# Side-chain swaps at a nanobody interface with an ester cyclase

The target is an ester cyclase from Actinoplanes, or possibly one domain of it.

Target sequence: MSIEAFTQLFDEVFTKGDLDAADRLVAAEIVDHQFAPDGSPGRVLTREQFKQFVRMLRAGLPDLRYSVEDATQDGDKVWIRVRARGTDTGTGQFGHPPTGRPVSIDVIDVARFVDGRMVEHWGVPDRFSVLQQVGHHA

The site combines hydrophobic side chains (target F35, L45, F53, M56 and L131), arginines (target R43, R55 and R127) and a loop running from target T91 to H96. The binder is a nanobody (VHH).

Starting binder sequence: QVQLVESGGGLVQAEGSLRLSCLVSGDAFFFANAGWYRQAPGKQREFVARIGMFDELYYADSVRGRFTISKDNSKKTLYLQMGSLQPEDTAVYYCRLDFEETYWGQGTQVTVSS

Predicted complex (target, then binder):
Amino acid sequence: MSIEAFTQLFDEVFTKGDLDAADRLVAAEIVDHQFAPDGSPGRVLTREQFKQFVRMLRAGLPDLRYSVEDATQDGDKVWIRVRARGTDTGTGQFGHPPTGRPVSIDVIDVARFVDGRMVEHWGVPDRFSVLQQVGHHA
Amino acid sequence: QVQLVESGGGLVQAEGSLRLSCLVSGDAFFFANAGWYRQAPGKQREFVARIGMFDELYYADSVRGRFTISKDNSKKTLYLQMGSLQPEDTAVYYCRLDFEETYWGQGTQVTVSS
């Protein structure tokens, strides 16, 4: 079930930081539209680049954790709403210096799965709410 | 290893324009938060502009509307287009990259004459 695979991706890889789990949950290459916000074709990422992105997120929010709030599957795509939580104590991901303030935002993600592995991804984190919560004026 | 090489600084008259470039080695550029800072003589280094890893744009109030930050992922290059330059913009401008660690360039001098 692809909902279960997407849930494991958030729990094992993002929340627990078990990047080796991506070897079974993420294809060798994926197309990620979250990194093409101007409407250009989605960006091709290798599995290693995907792991690198996860390390970057966790470096910014060392206590990063996700909870799955709702999910549905239509064909080969899973639509999920997760809540991302953490504290701005790392690299200053949302502005310098890091503020030490907690963040809690909704994230809407869509992923296409083939044989239990993510092959394509869309993501819409509530970035405006993060900026308000940490207090940077940008 | 990550290396940052700035270029494009120089002497320009007030109301003039310059474009700064920062060439980044390695794959770190794609996911990094990238930005520009500056340090005028006798002052502390201050934030100028930043582009986040999700392409969020941030500007200091003193440069908003005059400066534009952008990046070209294929060339691994960060840009700062500076317009309507004033003498108070005179400083050493530093490229900064936040990836798994924080990296700084060596800086490029911008001098704006009245």

All structures and binding outcomes here come from computation, not experiment. Numbering is sequential along each chain rather than by an antibody scheme, and residues belong to the binder unless marked as the target's. Each variant is compared with the parent, meaning the best design so far.

## CDR1 and the surface around target L45

F30M+Y58F is predicted to be advantageous and becomes the parent. In CDR1, F30 touches only target R43, whereas the flexible methionine also reaches target L45 and Q49. In CDR2, position 58 sheds its hydroxyl and moves from target L131 to A138, while D55 leaves target P37. The broader CDR1 contact may help, but neither swap is tested alone.

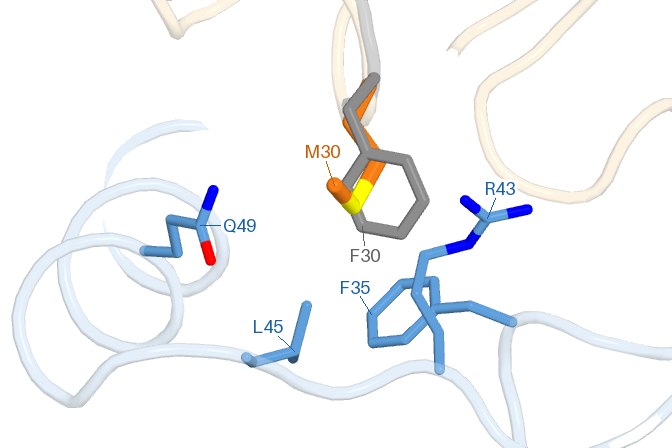
F30M beside target F35, R43, L45 and Q49, with the old side chain in gray, the new one in orange and target residues in blue. Only one of the repeated predictions is pictured each time, with dashes for its possible hydrogen bonds; only those that persist from model to model count as bonds in the text.

For F31M, the predicted effect is negative. Methionine lies against the same target residues as the ring it replaces (F35, L45, Q49, Q52 and F53), and E56 gains a salt bridge to target R127. These contacts do not explain the decline.

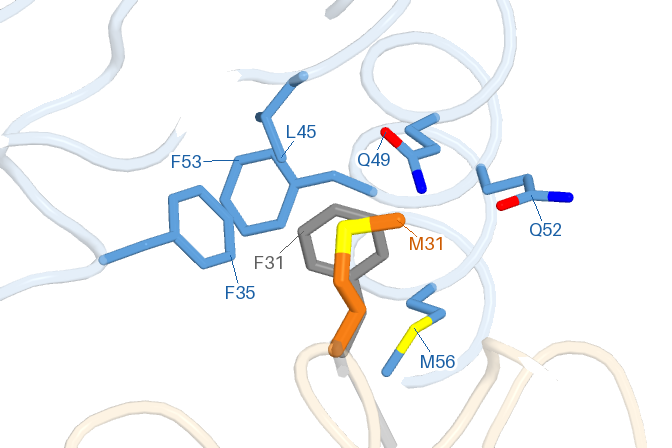
F31M among target F35, L45, Q49, Q52 and F53.

## The three CDRs around target F53 and M56

M53Q+D98N+E100K is predicted to be severely damaging, and the binder cannot be placed reliably. In the parent, M53 of CDR2 rests on target F53, M56 and L57. In CDR3, D98 only grazes the surface, and E100 pairs with target R55. A polar amide in a hydrophobic patch and a lysine facing an arginine are both plausible causes.

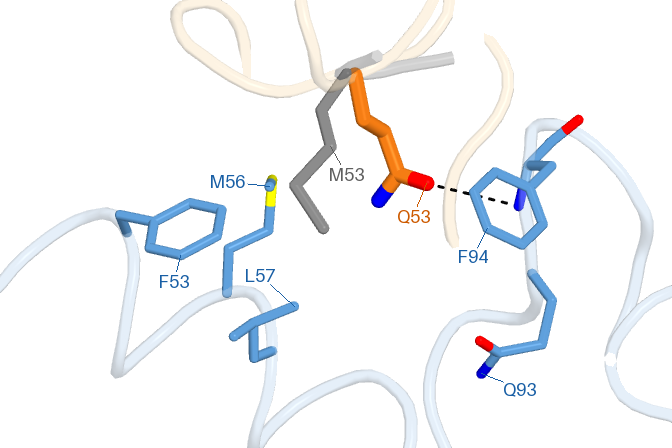
M53Q with target F53, M56 and L57.

N33V+F54N+F58Y has a negative predicted effect. Valine in CDR1 still touches target Q93 but cannot form the hydrogen bond that N33 makes to its backbone. F54 in CDR2 sits against target Q34, F35, F53 and R127, a surface that the smaller asparagine hardly reaches, and position 58 leaves target A138. Any of these losses could contribute.

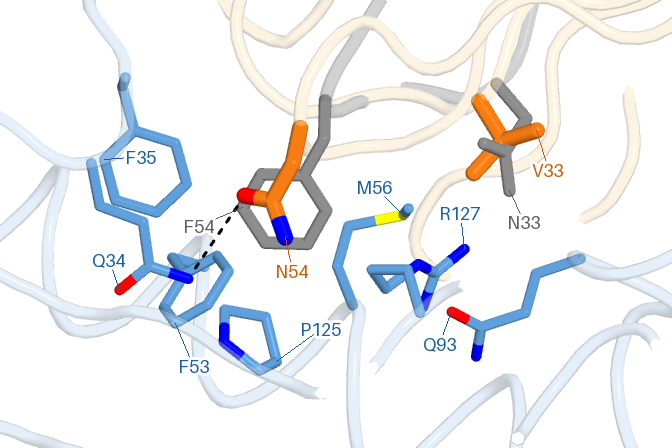
F54N and N33V with target Q34, F35, F53, Q93 and R127.

With N33F+F54P+F99E, the predicted effect is strongly negative, and no dependable model of the complex emerges. The swaps remove the amide that bonds to target Q93, the ring at position 54, and the CDR3 ring that covers target Q52 and M56. Their separate costs are unknown.

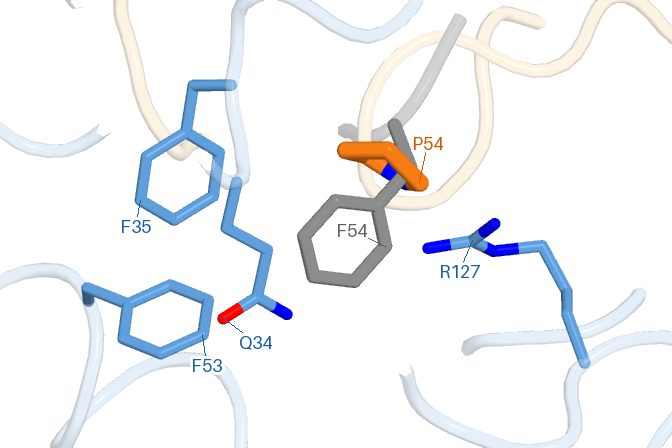
F54P near target Q34, F35, F53 and R127.

F31R+N33G+F99L is predicted to be tolerated but brings no gain, so the parent stays. R31 keeps only target F35 among its packing partners and brings a positive charge near target R43. Glycine loses the bond to target Q93, and leucine retains target Q52 but not M56. The binder shifts, and new contacts may compensate: F29 meets target F35 and L45, and D27 makes a backbone hydrogen bond to target Q52.

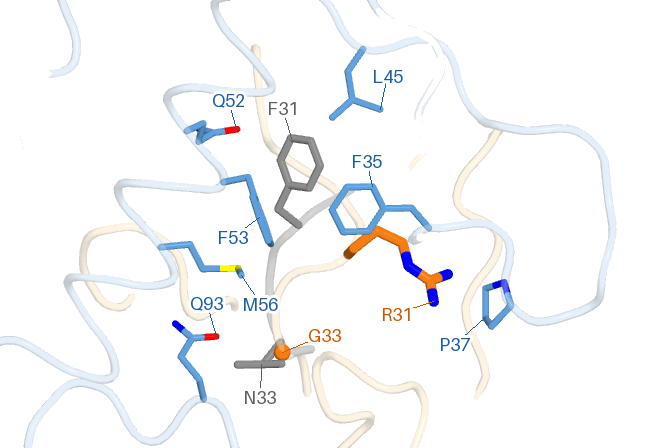
F31R and N33G with target F35, L45, F53 and Q93.

F99I is predicted to make no appreciable difference and is not kept. Isoleucine holds on to target M56 and gives up target Q52, suggesting that the reach of the aromatic ring adds little.

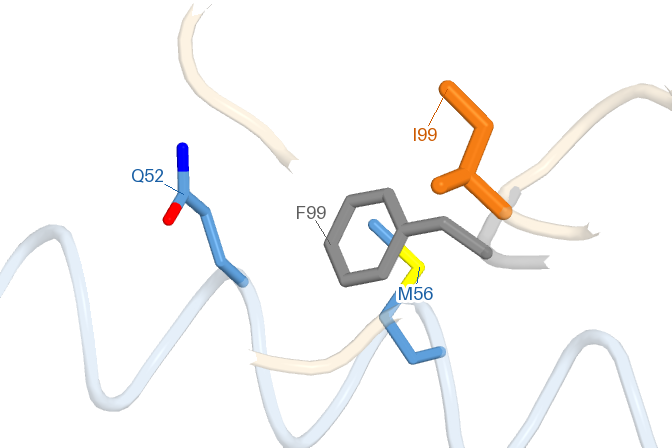
F99I beside target Q52 and M56.

## Contacts with target F35, H96 and R127

M30F+F31M+R96T is predicted to be highly advantageous and is carried forward. The restored F30 adds target F35 to its contacts with target R43, L45 and Q49, while M31 keeps the partners of F31 except target L45. In CDR3, the short threonine gives up the hydrogen bond from R96 to target H96. Framework Y37 now lies against that histidine and bonds to its backbone, and E56 gains a salt bridge to target R127.

Removing the long arginine may let the target loop approach the framework, although no variant isolates R96T. F31M is predicted to be damaging alone, so a swap that fails singly can still belong to a favorable combination.

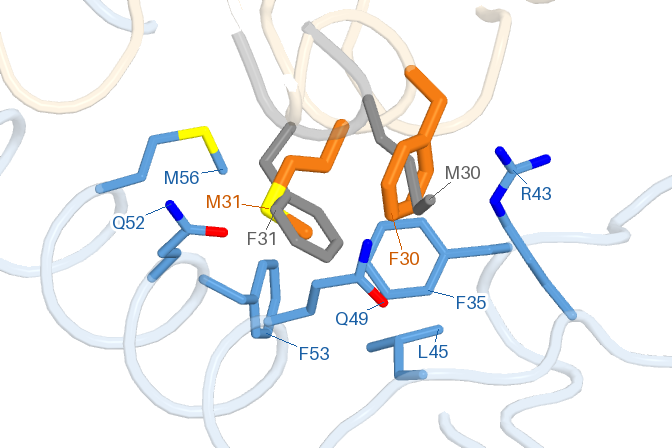
F31M and M30F with target F35, R43, L45, Q49 and F53.

The predicted effect of E56D+F99P is strongly negative. Aspartate keeps the charge at CDR2 position 56 but is one carbon shorter, and the salt bridge to target R127 disappears. Proline loses target M56 and may also constrain CDR3. The binder moves, breaking the hydrogen bond from Y37 to target H96, and new contacts such as F47 with that histidine apparently do not make up the loss.

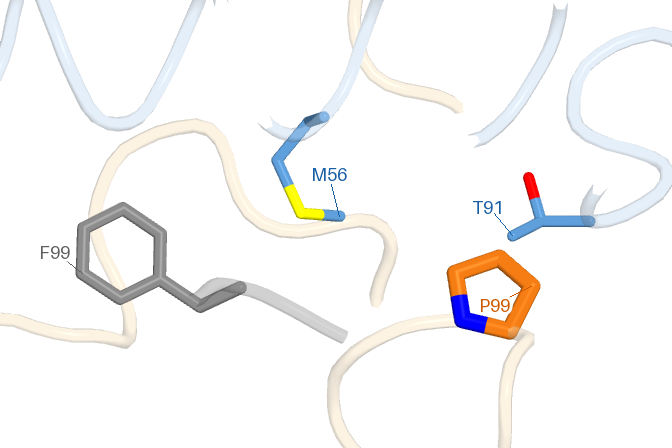
F99P near target M56 and T91, with the old binder laid onto the new pose.

A32E+N33D+F54I is predicted to be very damaging. E32 forms a salt bridge with target R43, and D33 touches target Q93. Isoleucine, however, meets target R127 and L131 instead of the Q34, F35 and F53 patch that F54 covers. In the shifted complex, F30 and M31 also lose contacts. The new charge pair seems a poor exchange for this packing.

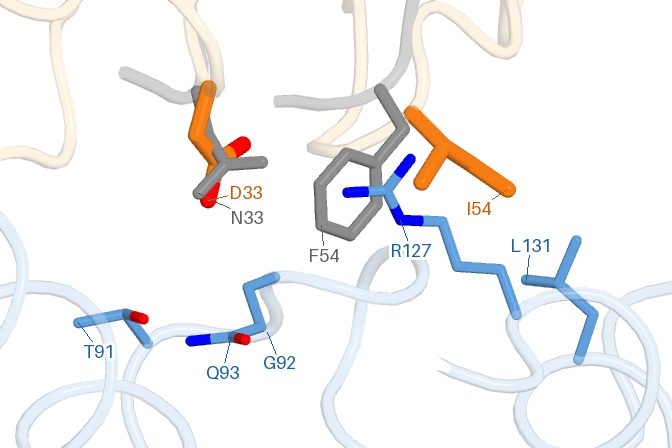
F54I and N33D near target Q93, R127 and L131, with the old binder laid onto the new pose.

E56S alone has a negative predicted effect. The short, neutral serine loses the salt bridge to target R127 and merely brushes target F94. The binder repositions, taking M31 off target F35, Q49 and Q52, which suggests that the glutamate helps hold the overall orientation.

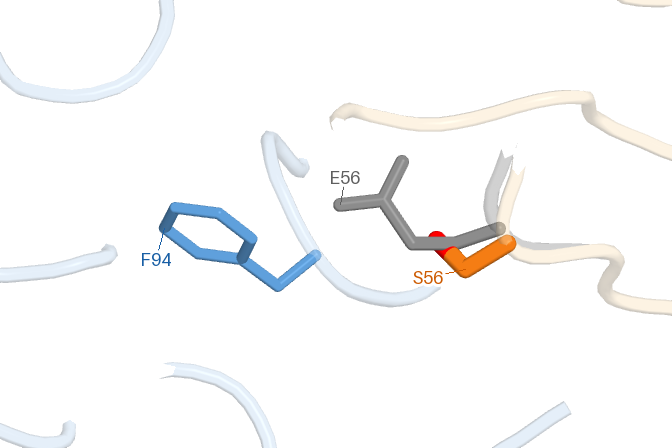
E56S near target F94, with the old binder laid onto the new pose.

For N33E, the predicted effect is positive, and this variant becomes the parent. N33 by now makes only faint contact with target Q93 and R127, whereas glutamate rests against the first and forms a salt bridge with the second. F54 gains target P125 and D98 gains target Q93, although R50 loses its bond to the backbone of target G92 and sits near the like charge of target R127. Both charge and reach probably matter, since the shorter D33 made no such bridge, albeit alongside other swaps.

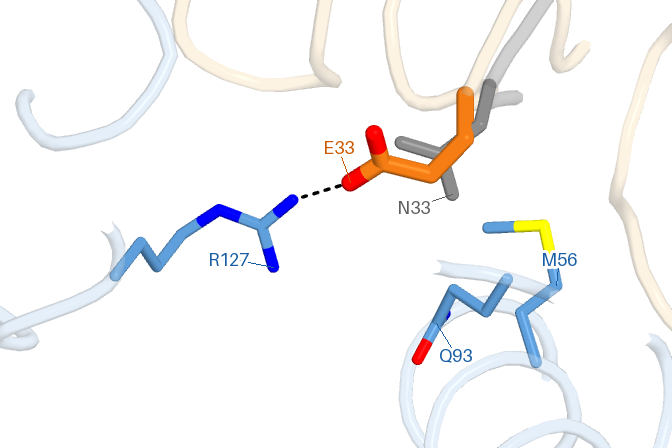
N33E with target M56, Q93 and R127.

## CDR3 between the target helix and loop

F99D is predicted to be tolerated, leaving the parent unchanged. Aspartate still contacts target M56, and M53 picks up target L57 and Q93. Together with F99I, this implies that position 99 accepts quite different chemistries.

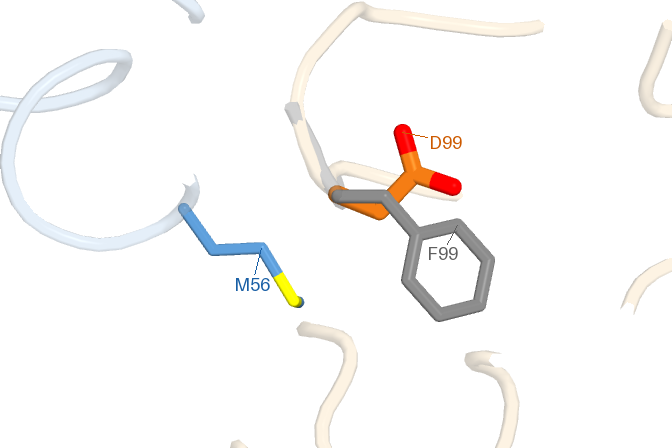
F99D beside target M56.

D98N+E101L is predicted to be severely damaging and yields no trustworthy arrangement of the two chains. In the parent, D98 lies against target Q93 and H96 and hydrogen bonds to the histidine, while E101 scarcely reaches target T91. That makes D98N the likelier cause. Both variants containing it fare very poorly, but each also removes another CDR3 acid.

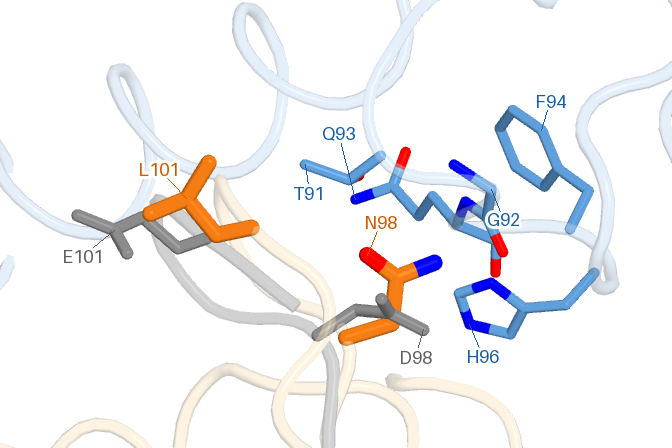
D98N and E101L near target T91, Q93 and H96, with the variant laid onto the earlier design's pose.

F99M+E101R has a negative predicted effect. Direct contacts change little: methionine stays on target M56, and arginine, like glutamate, only skims target T91. Between them, however, E100 trades its salt bridge with target R55 for a hydrogen bond to target Q52, so the cost may be indirect.

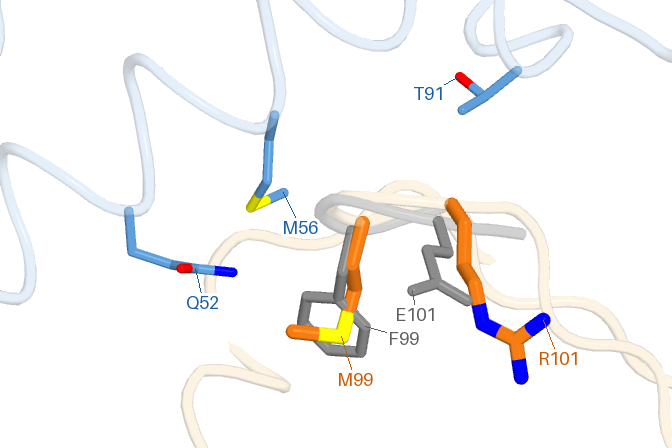
F99M and E101R with target Q52, M56 and T91.

## The whole interface

The best design is the N33E variant, which carries F31M+N33E+Y58F+R96T relative to the start. The combined predicted effect is strongly positive, and the interface is modelled with confidence.

Final binder sequence: QVQLVESGGGLVQAEGSLRLSCLVSGDAFFMAEAGWYRQAPGKQREFVARIGMFDELFYADSVRGRFTISKDNSKKTLYLQMGSLQPEDTAVYYCTLDFEETYWGQGTQVTVSS

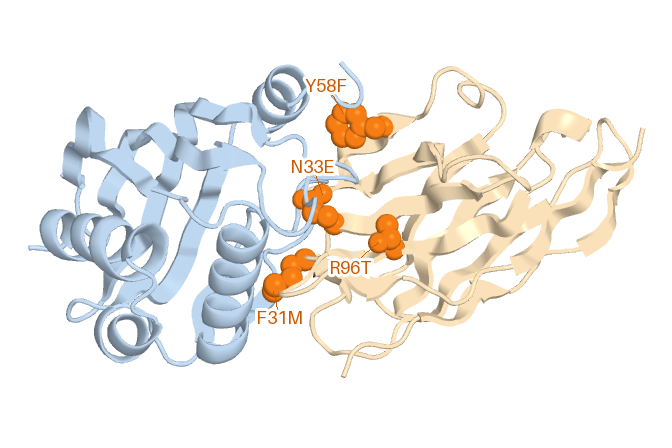
The final complex, with the target in pale blue, the binder in pale orange and side chains that differ from the start as orange spheres.

The predictions favor hydrophobic side chains at positions 30, 31, 53 and 54, covering target F35, L45 and F53, with phenylalanine retained at 54. Around this patch they favor long acidic side chains, with E33 and E56 facing target R127 and E100 facing target R55. Target H96 is best served by hydrogen bonds from Y37 and D98, an arrangement seen with a small threonine at binder position 96. Position 99 is comparatively permissive.

The predictions argue against shortening E56. On the weaker evidence of combined swaps, they also discourage replacing F54, making position 53 polar, introducing proline into the contact loops, and removing or reversing the negative charges of CDR3.